The target is a WG repeat protein from Flavobacterium, and the sequence shown may be only one domain of it. The binder is a 93-residue minibinder.

Target sequence: MSYLTLITLSLVFNNTVLVEGKGFKGYIFSKEYKNKYFVRDTDKLFTPTIENIMEVEKLLNQKSKDIKRNKLSTENKCWNYNKLCKYNRQYFGEIDENGNKMIFVNFILKKSTPEYWNKDVVIVLDDSCDYVWNDKIKIDDVQN
Starting binder sequence: MEYKILKRLEKPVTVEGKEGKIVVDYVEDEDYNPVDVAVYDEDGNVVLNIIQLRKGKPLEEVVKALKEHLKEDPPYDEETKKKIVELLDELLK

Predicted complex (target, then binder):
């Protein structure tokens, strides 16, 4: 009687996968994701796995500790490693010229995250680094 | 605090030969008065987004900055650019 009969076909192209863990929440974008205004350093893309995200988040936390210890200036760098927990993530896989797996991470302030962040990279104009910033993290894969 | 849209304006536009739409949002933010421009294709996928910010500036100045960006970079076709500017002008009314 009370039954959800609309398990509809979500017809859609869901290019992203939600991932959430201790101190992070974000979307993994597939290698098929394209946006003509999102310029990547390479044409060699991959879809990050959950395991890749776990590794990159550990590396982000390590980098945060390293920056805190060294007291890096914030003038021309848009890195807010002091406040990682305040940001939602968008994850994109790239393979560099040496074959290394890199994860491009776009950080968006949680309170300012637009509705479409699960479908498209959030792009911000001007130097508003406390709103959106990014980094690219090499993950431990393949190359010796 | 949740992402809150103070004003939303829309206009149809052609995306890759099909009917899409432009959405311009004036967003509540204590520091910035953000203006969010998003272009959607026929299927509702976002194919372009830009958020213009200017810390501590009134909406008029944020709109002016976005218009300057549209002249220089990133690339847009002229129909889409024109329609975005029309919506930005409407936003200030």
């Amino acid at each position: 009687m009370s039954y959800l009969t609309l398990i509809t076909l979500s017809l859609v192209f869901n290019n992203t996968v939600l991932v959430e863990g201790k101190g992070f929440k974000g979307y993994i974008f597939s290698k098929e994701y394209k946006n003509k205004y999102f310029v990547r350093d390479t044409d060699k893309l991959f879809t990050p796995t959950i395991e890749n995200i776990m590794e990159v988040e550990k590396l982000l936390n390590q980098k945060s500790k390293d920056i805190k210890r060294n007291k890096l200036s914030t003038e021309n760098k848009c890195w807010n490693y002091n406040k990682l927990c305040k940001y939602n993530r968008q994850y994109f896989g790239e393979i560099d010229e040496n074959g290394n797996k890199m994860i491009f991470v776009n950080f968006i302030l949680k309170k300012s995250t637009p509705e479409y962040w699960n479908k498209d990279v959030v792009i911000v104009l001007d130097d508003s680094c406390d709103y959106v910033w990014n980094d690219k993290i090499k993950i431990d894969d393949v190359q010796n | 605090m949740e992402y809150k849209i103070l004003k939303r304006l829309e206009k149809p536009v052609t995306v890759e030969g099909k009917e899409g739409k432009i959405v311009v949002d004036y967003v509540e933010d204590e520091d910035y008065n953000p203006v969010d421009v998003a272009v959607y294709d026929e299927d509702g996928n976002v194919v372009l987004n830009i958020i213009q910010l200017r810390k501590g500036k009134p909406l008029e100045e944020v709109v002016k900055a976005l218009k300057e960006h549209l002249k220089e970079d990133p690339p847009y076709d002229e129909e889409t650019k024109k329609k975005i500017v029309e919506l930005l002008d409407e936003l200030l009314k």

The target site was mostly loop. It combined aromatic and hydrophobic residues (Y37, L109, Y116, L125, Y131) with basic K110 and K111 and acidic E115, D120, D126, D127 and D130. The starting binder met it largely through strand 4 and the loop after it (residues 48 to 54), where I51 shared backbone hydrogen bonds with the target's I123 and L125. All structures and binding outcomes described here were computed; none was measured in a laboratory.

### Round 1: L48->Q + Q52->N

Both replacements fell on binder strand 4. L48 had packed on the target's Y37, while Q52 had packed on L125 and hydrogen-bonded to D126. In terms of binding the target, L48->Q + Q52->N presumably made the binder far inferior to the current lead, which stayed the starting design. The variant's modelled pose was too uncertain to read new contacts. Polar glutamine may have suited Y37 less well than leucine, but the pair was not separated.

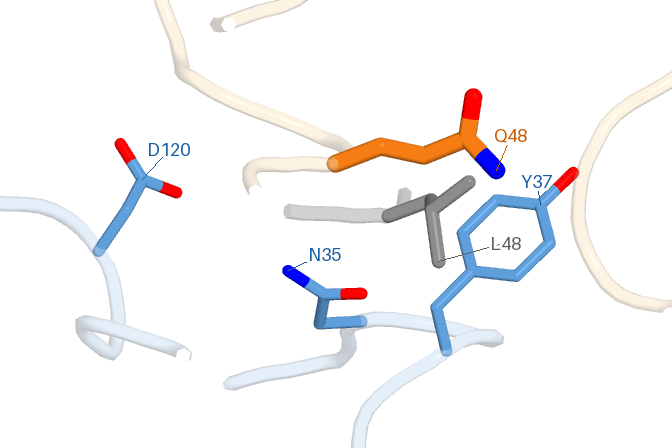
Close-up of L48->Q, with the old side chain in gray, the new one in orange and the target's N35, Y37 and D120 in blue. Each close-up shows one of several predicted models, with close polar atoms joined by dashes; the text goes by what most predictions agree on, which may be fewer bonds.

### Round 2: Y3->R

Y3, in a binder loop, had packed on the target's S112, T113 and P114. The Y3->R variant was predicted to bind the target more tightly than the current lead, and it became the new lead. R3 kept its packing on S112 and P114 but left T113. Elsewhere, D29 gained a hydrogen bond to Y131, and Y32 reached L109 but left S128. A positive charge near the target's acidic E115 may have helped, although no salt bridge had yet appeared.

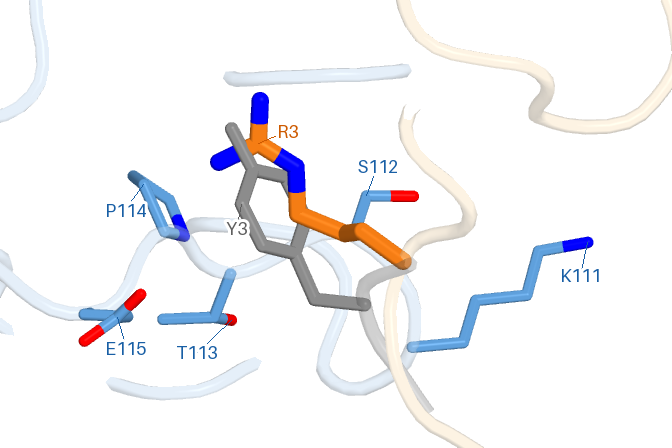
Close-up of Y3->R beside the target's K111, S112, T113, P114 and E115.

### Round 3: M1->A + L53->V

M1 had no steady target contact. L53, in the loop after strand 4, had packed on the target's V124, D126 and Y131 and shared a backbone hydrogen bond with L125. Introducing M1->A + L53->V into the binder was predicted to raise its affinity for the target, and the pair was carried forward. V53 kept every contact of L53. Elsewhere, the binder's R3 and R8 formed salt bridges with E115, while E30 lost one with K111. The new pairing of opposite charges at E115 was a plausible contributor, but neither replacement could be credited alone.

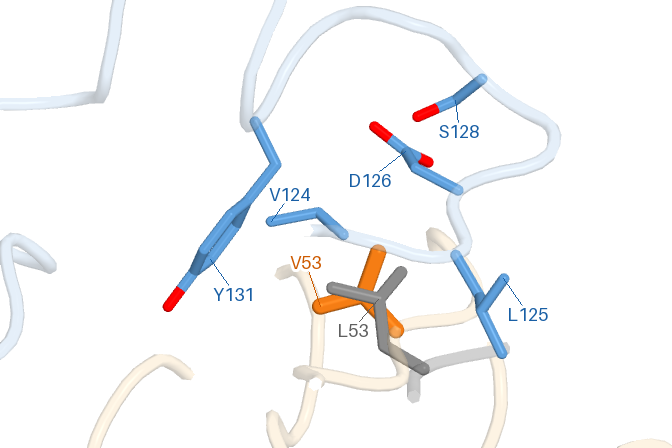
Close-up of L53->V beside the target's V124, L125, D126, S128 and Y131.

### Round 4: D29->E + L66->Y

D29, in a binder loop, had formed a salt bridge with the target's K111 and a hydrogen bond to S112. L66, on helix 1, had made only slight contact with L125. It would seem from the prediction that D29->E + L66->Y left affinity for the target far lower, so the lead was unchanged. E29 kept the hydrogen bond to S112 but lost the salt bridge, and Y66 touched L125 no more than before. R3 also lost its salt bridge with E115. The longer acid may have placed its charge less favorably, though the pair leaves this open.

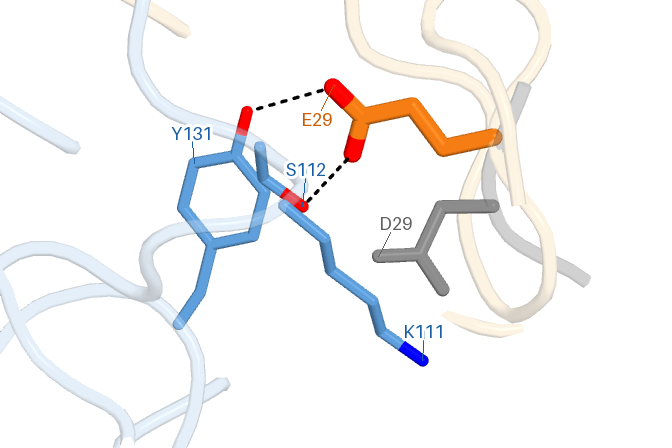
Close-up of D29->E beside the target's K111, S112 and Y131.

### Round 5: R3->N + A38->W

R3 had packed on the target's S112 and P114 and paired with E115. A38, on strand 3, had lightly brushed Y116. The prediction for R3->N + A38->W was that it made the binder bind the target much worse, and the lead was retained. No reliable pose was available for comparing contacts. Neutral asparagine could not have replaced arginine's charge pairing with E115, but bulky tryptophan may equally have been at fault.

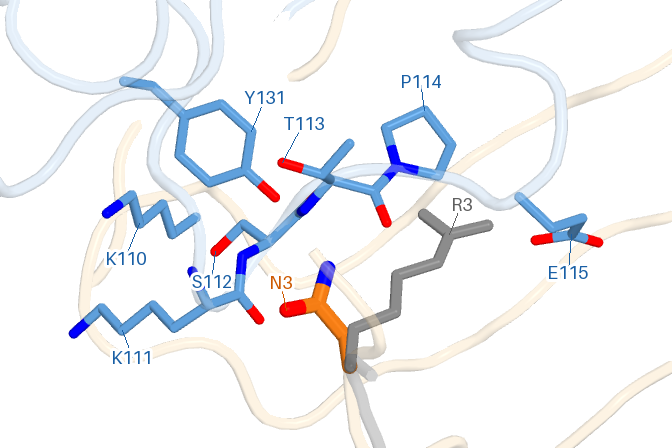
R3->N laid onto the earlier design's pose, beside the target's K110, K111, S112, T113, P114, E115 and Y131.

### Round 6: E16->H

E16 sat in a binder loop without steady target contact. The E16->H form of the binder was predicted to grip the target about as tightly as the current lead, and it was not carried forward. H16 made no steady contact either, which fits a position that took little part in the interface.

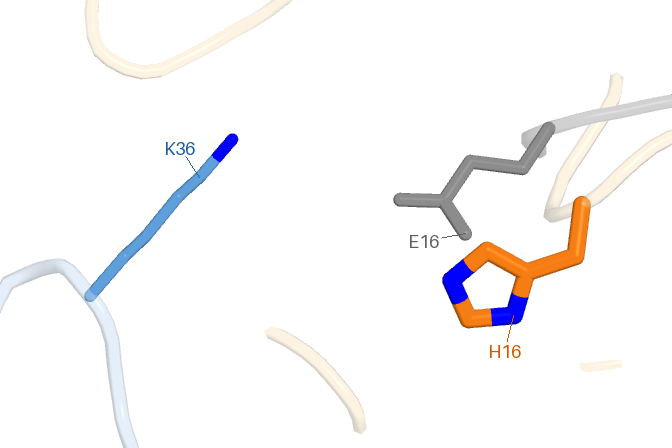
Close-up of E16->H, with the target's K36 nearby.

### Round 7: V46->P + R54->Y

V46, in a loop, had packed on the target's Y116 and D120. R54, in the loop after strand 4, had formed a salt bridge with D127. In terms of binding the target, V46->P + R54->Y presumably made the binder on par with the current lead, which stayed in place. P46 kept V46's contacts and added K119, while Y54 only grazed D126. D29 also lost its salt bridge with K111. Proline's preserved packing may have helped offset the lost charge pairs.

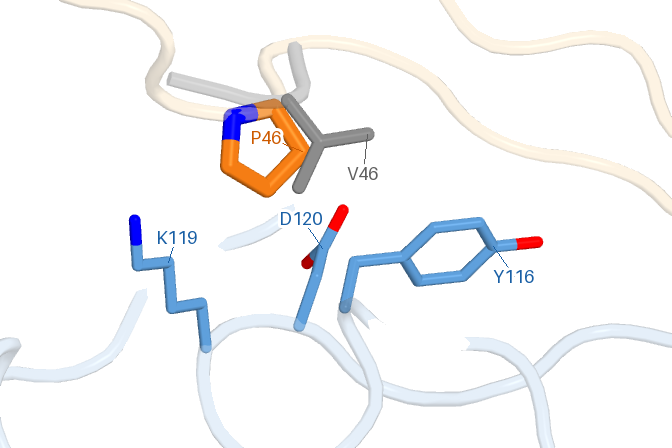
Close-up of V46->P beside the target's Y116, K119 and D120.

### Round 8: D29->I + R54->Y

D29 had bridged to the target's K111 and hydrogen-bonded to S112; R54 had bridged to D127. The D29->I + R54->Y variant was predicted to bind the target far less tightly than the current lead and was set aside. I29 packed on S112 and Y131, and the backbone of Y54 hydrogen-bonded to D126. E30 formed a salt bridge with K111, but I51 lost its packing on P114. Since R54->Y had been tolerated alongside V46->P, suspicion falls on isoleucine, which cannot pair with K111's charge.

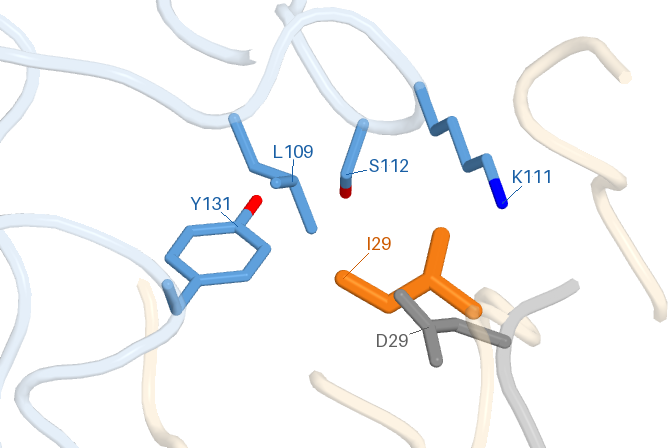
Close-up of D29->I beside the target's L109, K111, S112 and Y131.

### Round 9: L48->I

L48, on strand 4, had packed on the target's Y37. Introducing L48->I into the binder was predicted to keep its affinity for the target about the same, so the lead did not change. I48 still packed on Y37, as might be expected of a hydrophobic side chain of similar size.

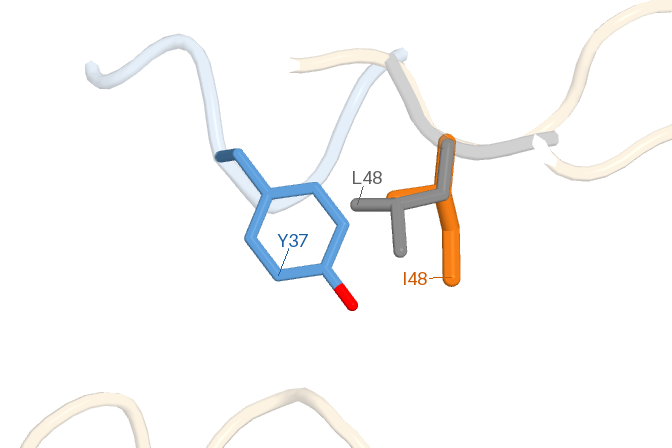
Close-up of L48->I beside the target's Y37.

### Round 10: I51->M + Q52->R

On strand 4, I51 had packed on the target's P114, V124 and Y131 and shared backbone hydrogen bonds with I123 and L125. Its neighbor Q52 had packed on L125 and hydrogen-bonded to that residue's backbone. It would seem from the prediction that I51->M + Q52->R left affinity for the target much lower, and the lead stood. The modelled pose was too unsure to show which contacts survived, so the loss could not be assigned to either replacement.

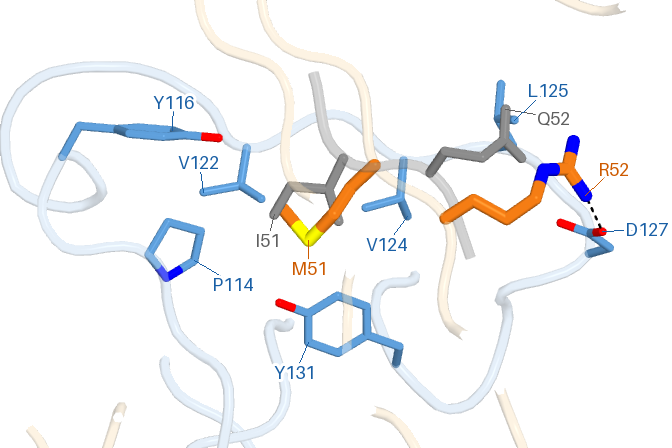
Close-up of I51->M and Q52->R beside the target's P114, Y116, V122, V124, L125, D127 and Y131.

### Round 11: D31->E + I51->L

D31, in a binder loop, had formed a salt bridge with the target's K111. I51 had the strand contacts described in the previous round. The prediction for D31->E + I51->L was that it made the binder bind the target worse, and the lead was kept. E31 only skimmed K111, and L51 lost P114 while keeping its other contacts. The weakened charge pairing may have contributed, but the two effects were not separated.

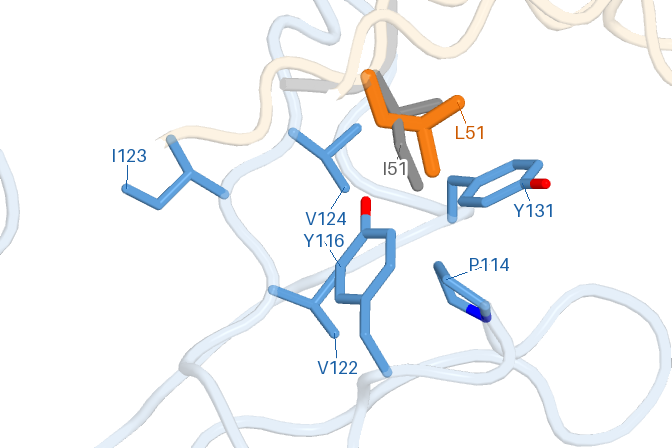
Close-up of I51->L beside the target's P114, Y116, V122, I123, V124 and Y131.

### Round 12: D29->T + H69->F

D29 had paired with the target's K111 and hydrogen-bonded to S112. H69, on helix 1, had packed on L125. The D29->T + H69->F form of the binder was predicted to grip the target less tightly, so it was not adopted. T29 stayed on S112 but lost K111, with which E30 now formed a salt bridge. F69 kept L125 and added Y37. Threonine's lack of charge may have outweighed phenylalanine's extra packing.

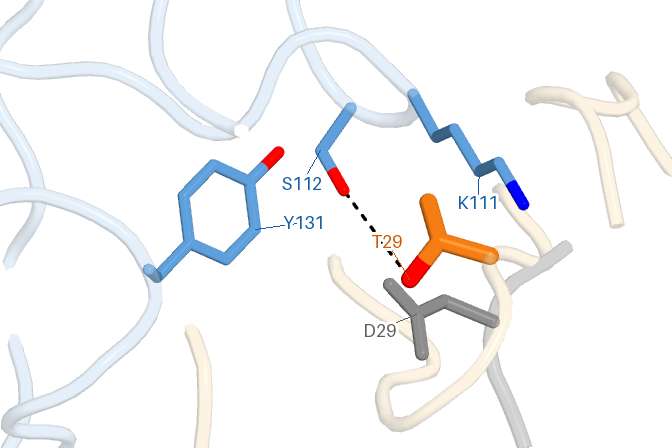
Close-up of D29->T beside the target's K111, S112 and Y131.

### Round 13: V53->A + P75->V

V53 had packed on the target's V124, D126 and Y131 and shared a backbone hydrogen bond with L125. P75, in a loop, had packed on Y37. In terms of binding the target, V53->A + P75->V presumably made the binder superior to the current lead, and it became the new lead. A53 kept only Y131, while V75 held Y37 and added K36. N49 gained packing on I123, and I50 moved from L125 to Y37 and I123. These exchanges do not clearly explain the gain, nor which replacement mattered.

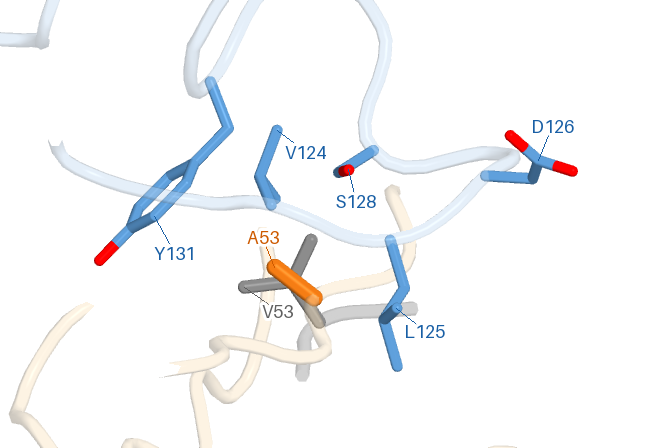
Close-up of V53->A beside the target's V124, L125, D126, S128 and Y131.

### Round 14: I51->L

In the new lead, I51 packed on the target's V124 and kept its backbone hydrogen bonds with I123 and L125. The I51->L variant was predicted to bind the target less tightly than the current lead, which was retained. L51 kept those contacts and added P114 and Y131, so the contacts do not account for the loss.

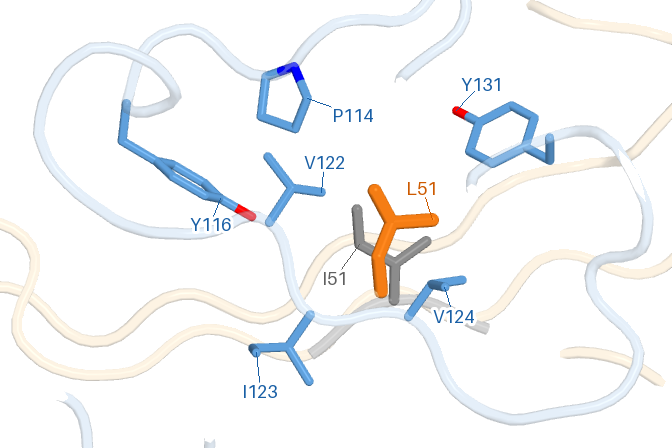
Close-up of I51->L in the newer lead, beside the target's P114, Y116, V122, I123, V124 and Y131.

### Round 15: A53->N

A53 had packed on the target's Y131. Introducing A53->N into the binder was predicted to lower its affinity for the target, and the lead was unchanged. N53 lost that packing but shared a backbone hydrogen bond with L125, and its side chain hydrogen-bonded to the backbone of D127. D29 lost its salt bridge with K111, though E30 gained one. A polar side chain may have been a poor exchange for hydrophobic contact with Y131.

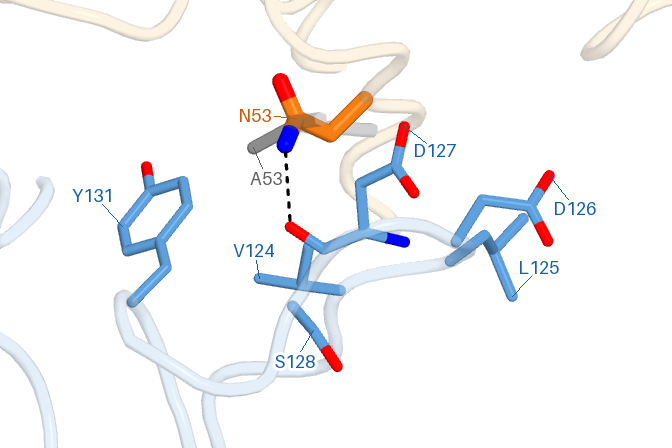
Close-up of A53->N beside the target's V124, L125, D126, D127, S128 and Y131.

### Round 16: A38->Y + L48->I

A38 had brushed the target's Y116, and L48 had packed on Y37. It would seem from the prediction that A38->Y + L48->I left affinity for the target far lower, so the lead stood. Y38 made no steady contact, while I48 stayed on Y37. Salt bridges from R3 to E115 and from D29 to K111 were lost. Because L48->I had been neutral in an earlier lead, the bulk of tyrosine at position 38 is the likelier cause.

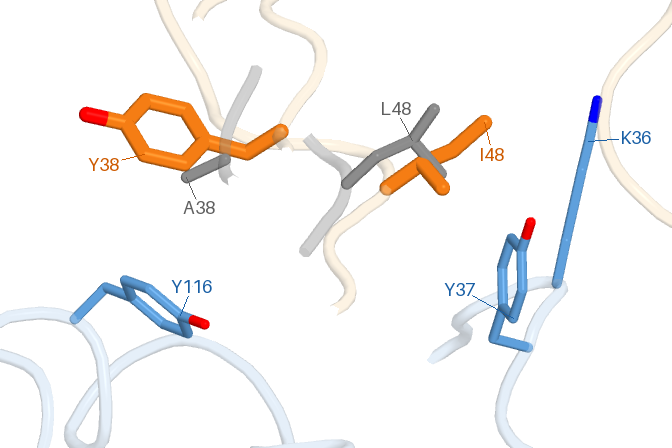
Close-up of L48->I and A38->Y beside the target's K36, Y37 and Y116.

### Final design

The best design overall was the lead from round 13, which carried M1->A, Y3->R, L53->A and P75->V relative to the start. It was predicted to bind far better than the starting design.

Final binder sequence: AERKILKRLEKPVTVEGKEGKIVVDYVEDEDYNPVDVAVYDEDGNVVLNIIQARKGKPLEEVVKALKEHLKEDPVYDEETKKKIVELLDELLK

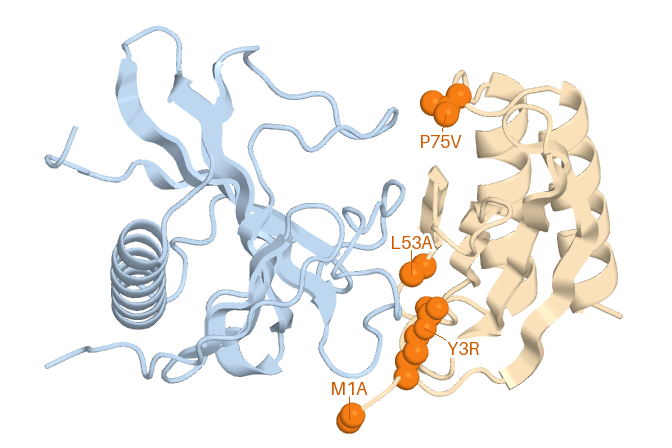
The whole final complex, with the target in pale blue, the binder in pale orange and the side chains that differ from the start as orange spheres.

### What this target wants from a binder

The predictions favor a binder strand laid along the target's I123 to L125, with isoleucine at 51. Leucine there was predicted to be worse both alone and in a pair. At 48, a hydrophobic side chain suits Y37, and leucine and isoleucine served equally when compared directly. Q52 is best left alone, although both of its replacements were tested in pairs.

Charge matters at the edges. Arginine at 3 is favored near E115, and aspartate at 29 near K111. Glutamate, isoleucine and threonine at 29 all accompanied losses, but always with a second replacement, and one variant predicted to be on par also lacked the K111 salt bridge.

At 53, small and hydrophobic is the safest reading: valine and then alanine arrived in improved pairs, and asparagine alone was worse. Valine at 75 suits Y37 and K36, though it was never tested apart from alanine at 53. Large aromatics at 38 are best avoided, since tryptophan and tyrosine both appeared in much weaker predicted pairs. Position 16, away from the interface, offers little to gain.